A nanobody against a DUF3862 domain-containing protein

This site posed a problem of mixed chemistry: an aromatic ring and small hydrophobic patches lay among amides, serines and charged side chains, so a binder had to cover the former without burying the latter unpaired. The target was a DUF3862 domain-containing protein from Gammaproteobacteria, possibly a single domain of it. All structures and outcomes here came from computation, and none was measured by experiment.

Target sequence: MFKKVTLTLCIATLTVLAGCNKLTEDNYSKLKMGMERKEVERIFGSPKECQSAFKATNCSWQEGDATLQVQFVESKVLSYFGNKIK

Starting nanobody, numbered sequentially along the chain: QVQLQESGGGLVQAGGSLRLSCAASGTIGRLNLMGWYRQAPGKEREFVATIFNPSIISYADSVKGRFTISRDNAKNTVYLQMNSLKPEDTAVYYCAVVLIGPTLSDYWGQGTQVTVSS

At the start, framework and CDR residues surrounded the target's loop residues F54 and K55, CDR2 met its V73 and L78, and CDR3 lay against its strands. Each variant was compared with the parent sequence, meaning the best design up to that point.

1. L to R at position 31 and G to L at position 35, both in CDR1, raised predicted affinity. L31 had no stable contact, whereas R31 grazed the target's Q71, L78 and S79. L35 rested against the target's F54, which glycine had only brushed, plausibly filling space beside the ring, although binder L33 and T50 lost contact with it. Both mutations were carried forward.

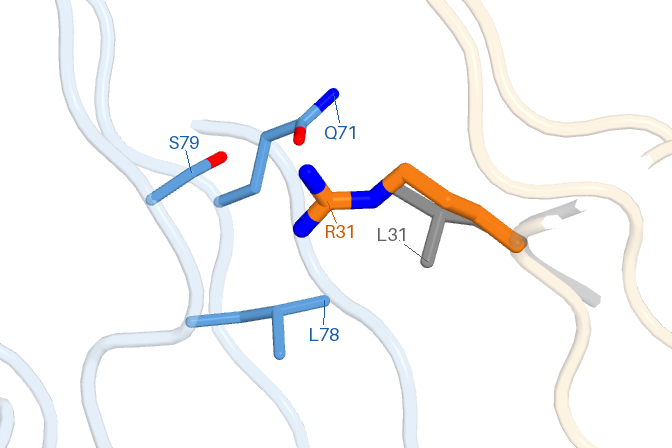
L to R at position 31, with the old side chain gray, the new one orange and the target's Q71, L78 and S79 blue. Each close-up shows one of several predicted models, with close polar atoms joined by dashes; only those that persist from model to model count as bonds in the text.

2. With R to I at position 31 and V to L at position 98, the modelled interface deteriorated sharply. The complex could not be placed reliably. V98 had fitted against the target's A53 and F54, where a longer leucine may have been crowded, but the loss of arginine could also have mattered.

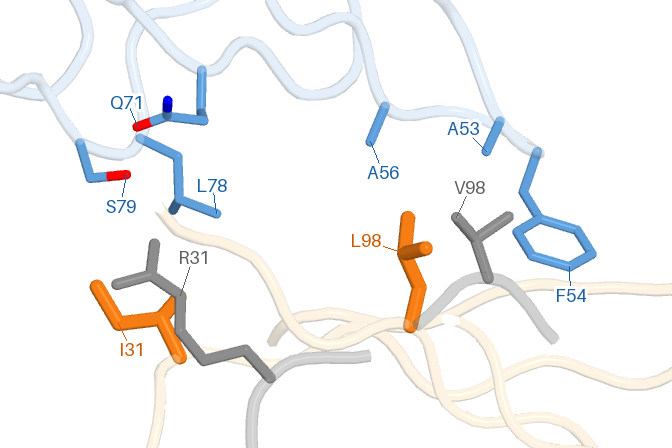
Mutations at positions 98 and 31 near the target's A53, F54, Q71 and L78.

3. L to Y at position 33 with I to P at position 100 ranked far lower, leaving no trustworthy binding geometry. L33 had contacted the target's K55 and V73, and I100 its A56, Q71 and L78. Tyrosine added bulk and proline restricted the CDR3 backbone, so either could have spoiled the fit.

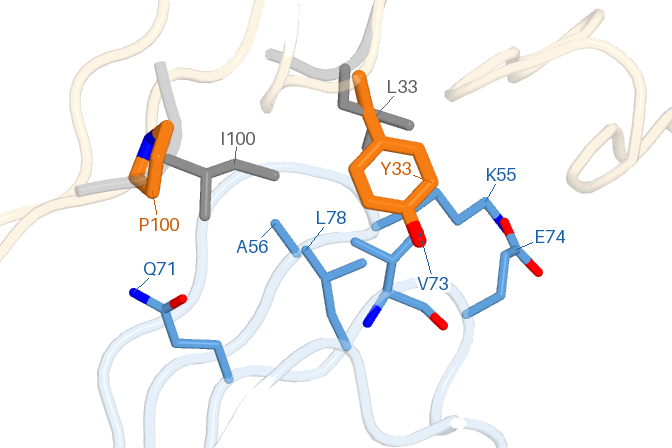
Y33 and P100 laid onto the parent's pose, near the target's K55, A56, V73 and L78.

4. Computed binding went down steeply for L to Y at position 35 and L to Q at position 104. No convincing complex emerged. L104 had lain along the target's Q51 to A53 and A56 to N58, with a backbone hydrogen bond to Q51. Glutamine may have been too polar there, or tyrosine too large beside the target's F54.

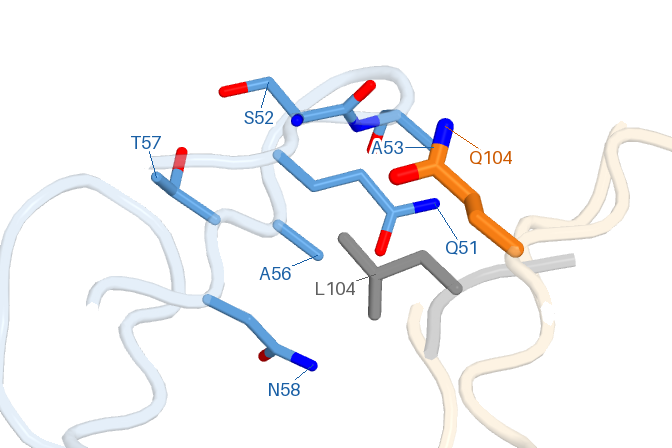
Q104 laid onto the parent's pose, beside the target's Q51 to A53 and A56 to N58.

5. Changing I to L at position 56 and A to I at position 96 improved the modelled interface. In CDR2, I56 had only skimmed the target's V73 and L78, while L56 settled against V73, E74 and K76. I96 kept alanine's contact with the target's F54 and probably offered the ring more nonpolar surface. The pair entered the parent sequence.

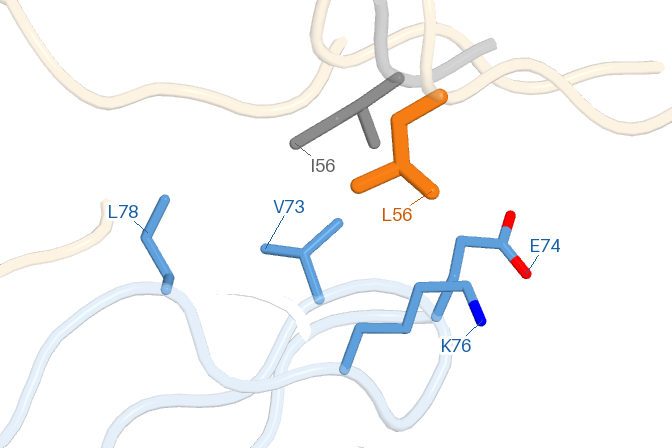
I to L at position 56, with the target's V73, E74, K76 and L78.

6. Predicted affinity decreased with L to G at position 35 and L to S at position 56. The smaller residues kept only glancing contact with the target's F54 and V73, respectively. Binder L33, F47 and T50 moved onto F54 as D106 and W108 left it, which apparently did not make up for the lost leucines.

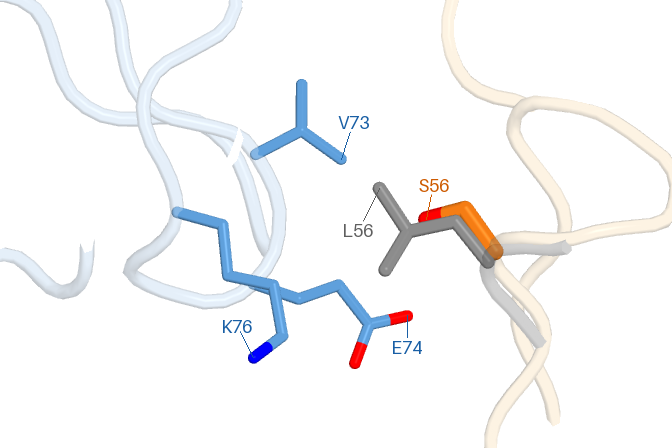
L to S at position 56, with the target's V73, E74 and K76.

7. F to Y at position 52 and T to D at position 103 left computed binding about level. Y52 covered the target's V73 and L78 as phenylalanine had, and D103, like threonine, scarcely reached its Q51 and N58. The added hydroxyl and charge seemed tolerated, but the parent sequence was retained.

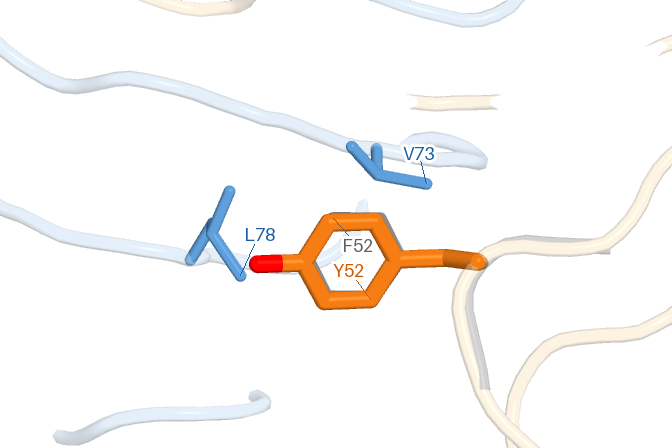
F to Y at position 52, with the target's V73 and L78.

8. Reverting R to L at position 31 and L to G at position 35 lowered predicted affinity. In the parent sequence, R31 now contacted the target's L78 and hydrogen-bonded to its S79. Leucine kept the former contact but could not form the bond, and G35 lost hold of the target's F54. Both losses may have contributed.

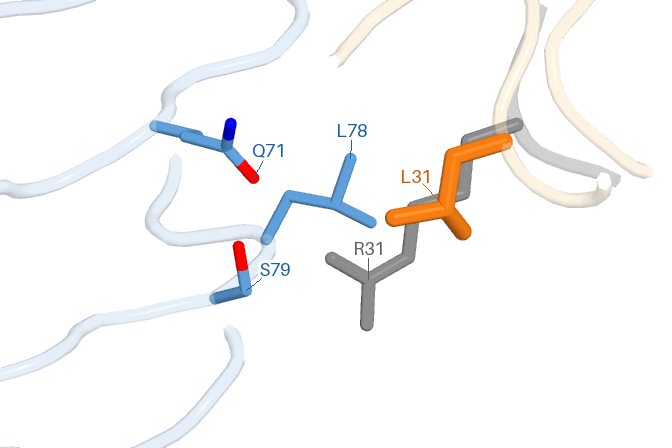
R to L at position 31, with the target's Q71, L78 and S79.

9. A variant with T to V at position 103 and L to D at position 104 ranked much lower. Its placement on the target was uncertain. T103 had been peripheral, so the likelier cause was a carboxylate replacing the closely packed L104, where shedding water would be costly.

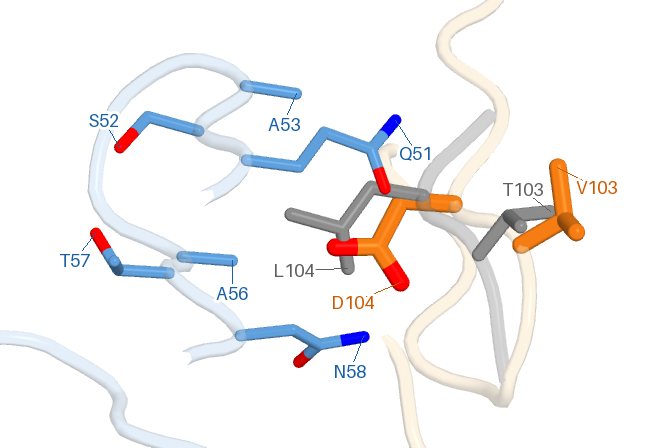
D104 and V103 laid onto the parent's pose, near the target's Q51, A53, A56 and N58.

10. G to I at position 101 and D to E at position 106 greatly decreased predicted affinity. G101's backbone hydrogen bonds to the target's N58 and Q71 vanished, as did P102's to N58, and I101 merely grazed the target's S79. E106 still met the target's F54. This suggested that the loop relied on glycine's small size or backbone freedom.

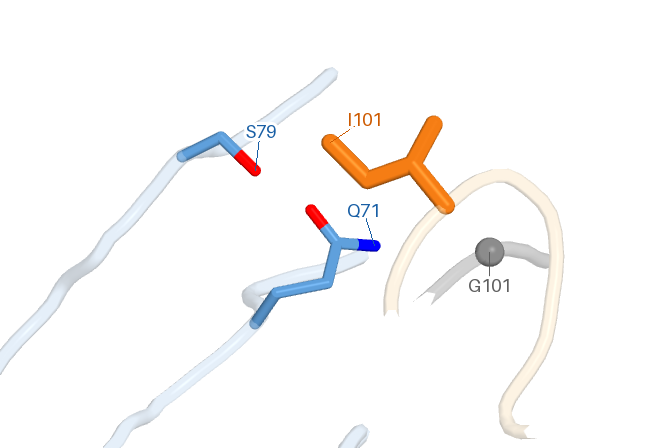
G to I at position 101, with the target's Q71 and S79.

11. For L to Y at position 33 and I to V at position 96, computed binding dropped heavily, and the model gave no dependable arrangement. L33 had leaned on the target's K55, and I96 on its F54. Since an even smaller alanine had been accommodated at 96, tyrosine was the stronger suspect.

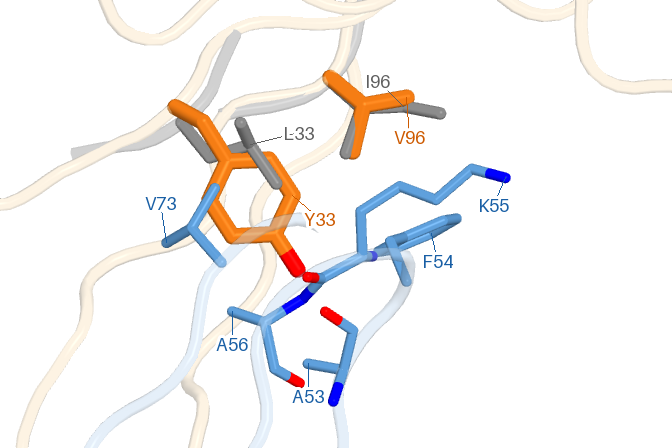
Y33 and V96 laid onto the parent's pose, near the target's F54, K55 and V73.

12. Predicted affinity was far lower after L to M at position 35 and I to N at position 100. The binding mode was unresolved. Methionine kept a nonpolar group at the position facing the target's F54, whereas asparagine put an amide where isoleucine had covered its A56 and L78, probably the harsher change.

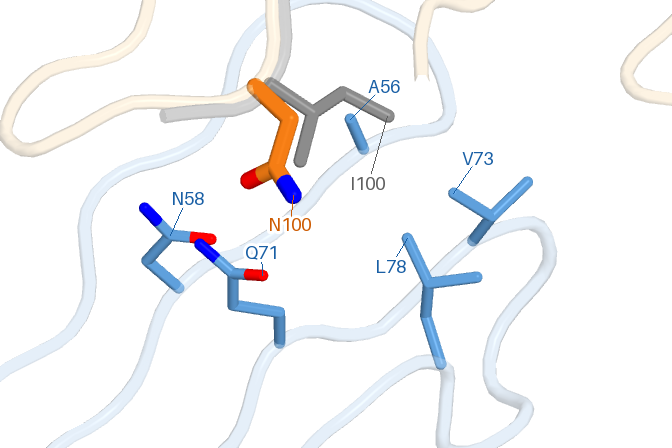
N100 laid onto the parent's pose, near the target's A56, Q71 and L78.

13. L to F at position 33 with P to L at position 102 made the modelled interface deteriorate severely. No reliable complex remained. As with tyrosine, a ring at 33 may not have fitted beside the target's K55, though replacing P102, whose backbone bonded to the target's N58, could have contributed.

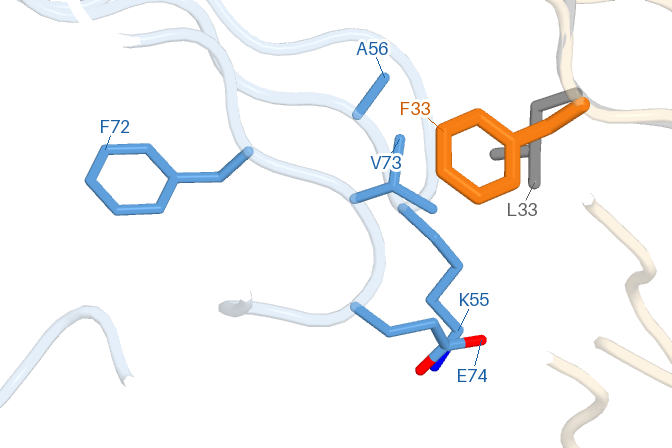
F33 laid onto the parent's pose, near the target's K55, A56 and V73.

14. Computed binding went down with P to A at position 102 and L to M at position 104. M104 stayed against the target's A53 and A56 to N58 but lost its contacts with Q51 and S52, including the hydrogen bond. The backbone bonds from binder positions 101 and 102 to the target's N58 also disappeared, suggesting that CDR3 had slipped.

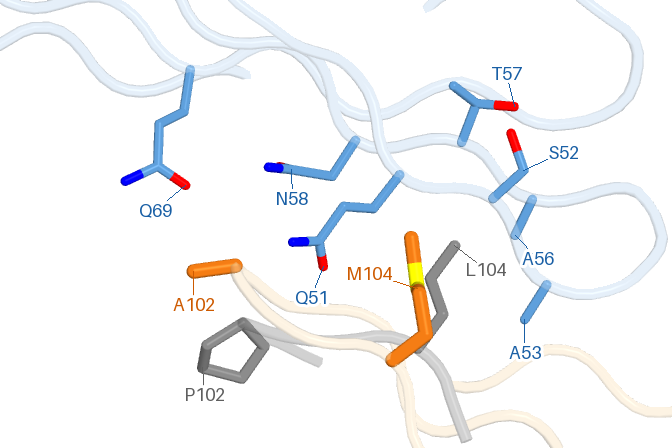
Mutations at positions 104 and 102, with the target's Q51, S52, A56 and N58.

15. T to A at position 50 and P to F at position 102 increased predicted affinity. T50 had pressed against the target's K55, while A50 only brushed K55 and E74. F102 preserved the backbone hydrogen bond to the target's N58, so proline was not required for it. These contacts did not explain the gain. Both mutations were kept.

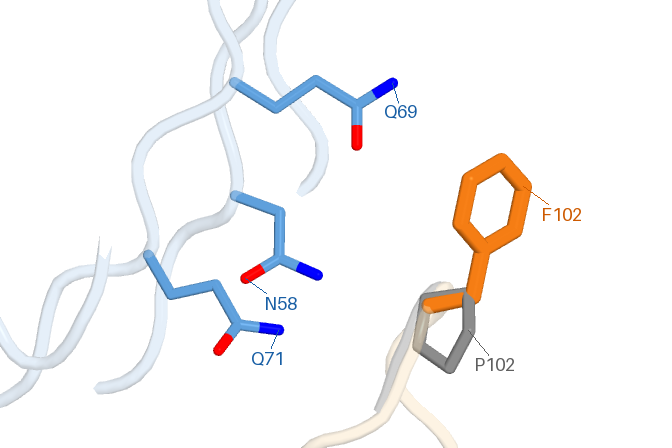
P to F at position 102, with the target's N58, Q69 and Q71.

16. Mutating L to G at position 104 and D to M at position 106 gave much lower predicted affinity and no credible docking. Glycine removed the side chain that had spanned the target's strands, probably a greater disturbance than replacing D106 beside its F54.

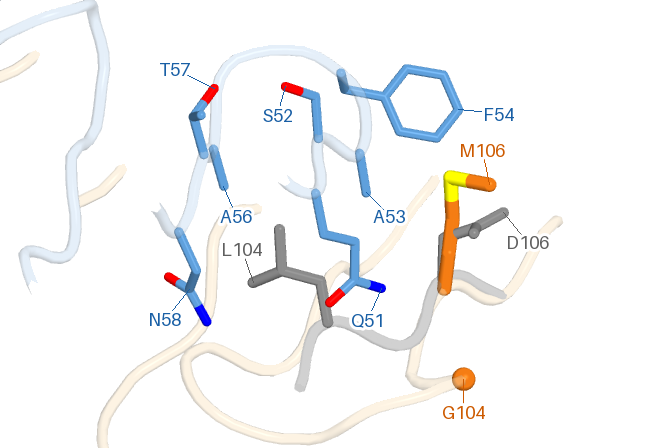
G104 and M106 laid onto the parent's pose, near the target's Q51, F54, A56 and N58.

17. L to G at position 35 with A to T at position 50 ranked lower. T50 engaged the target's F54, K55 and E74, and binder L33 gained contacts too. However, G35 hardly reached F54, and binder D106 and W108 lost it. The decline matched the earlier returns to glycine, although none had isolated that mutation.

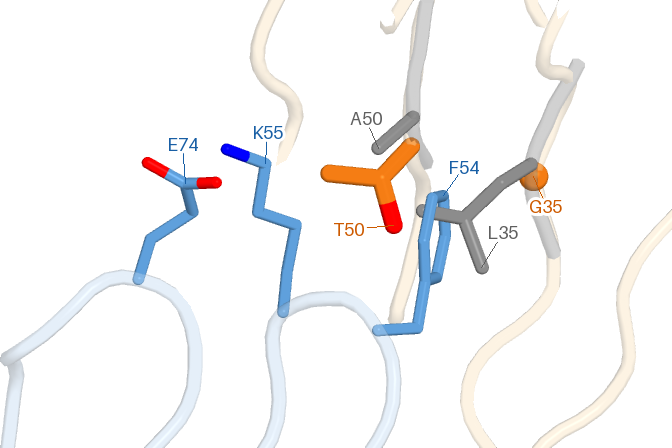
Mutations at positions 50 and 35, with the target's F54, K55 and E74.

18. The modelled interface deteriorated drastically with I to F at position 96 and L to W at position 104. Its geometry could not be trusted. Large rings replaced aliphatic side chains against the target's F54 and along its strands, and either may have overfilled the space.

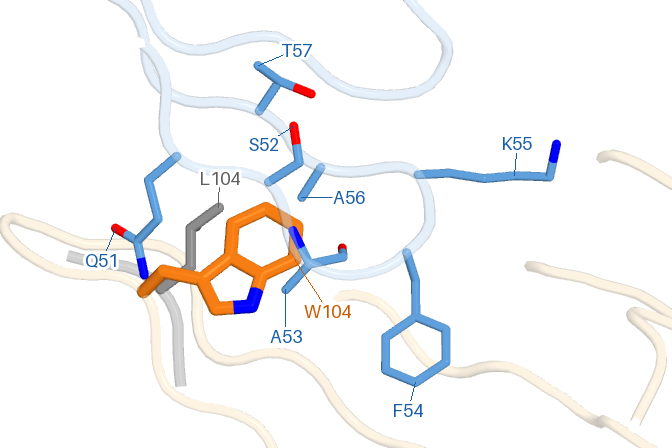
W104 laid onto the parent's pose, beside the target's Q51 to T57.

19. F to M at position 102 and L to G at position 104 sent computed binding far down, again without a dependable complex. Methionine could in principle have kept the backbone bond to the target's N58, so the loss of L104's broad packing was the more plausible cause.

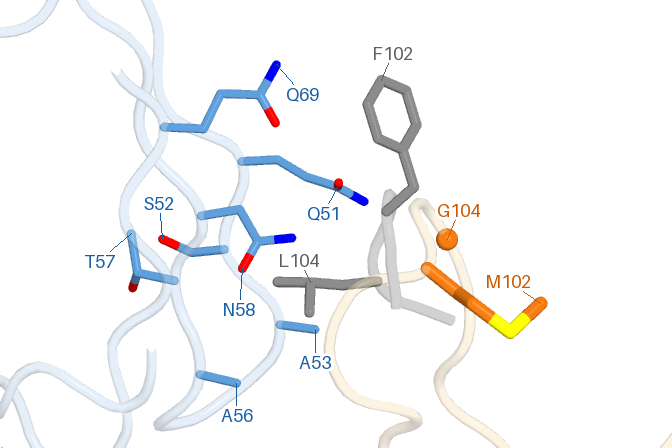
G104 and M102 laid onto the parent's pose, near the target's Q51, A56, N58 and Q69.

The best design was variant 15, carrying R31, L35, A50, L56, I96 and F102. It ranked far higher than the start, and its predicted interface was moderately confident.

Final sequence: QVQLQESGGGLVQAGGSLRLSCAASGTIGRRNLMLWYRQAPGKEREFVAAIFNPSLISYADSVKGRFTISRDNAKNTVYLQMNSLKPEDTAVYYCIVVLIGFTLSDYWGQGTQVTVSS

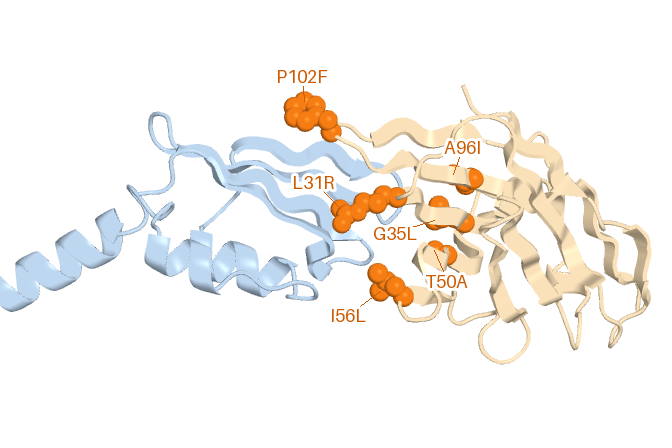
The whole final complex, with the target pale blue, the binder pale orange and side chains differing from the start as orange spheres.

Because mutations came in pairs, preferences at single positions remained inferences. The predictions favored enclosing the target's F54 with aliphatic L35, I96 and V98, alongside Y37, D106 and W108. They favored hydrophobic cover for the target's A56, V73 and L78 from binder I100, L56 and an aromatic residue at 52, with R31 hydrogen-bonding to the target's S79 and binder S58 to its E74. In CDR3 they favored G101 and F102, whose backbones bonded to the target's N58, and leucine at 104, where every variant with a replacement ranked lower. The changes to avoid, on these predictions, were rings at 33, glycine at 35, proline or a polar residue at 100, a branched side chain at 101, and any departure from leucine at 104.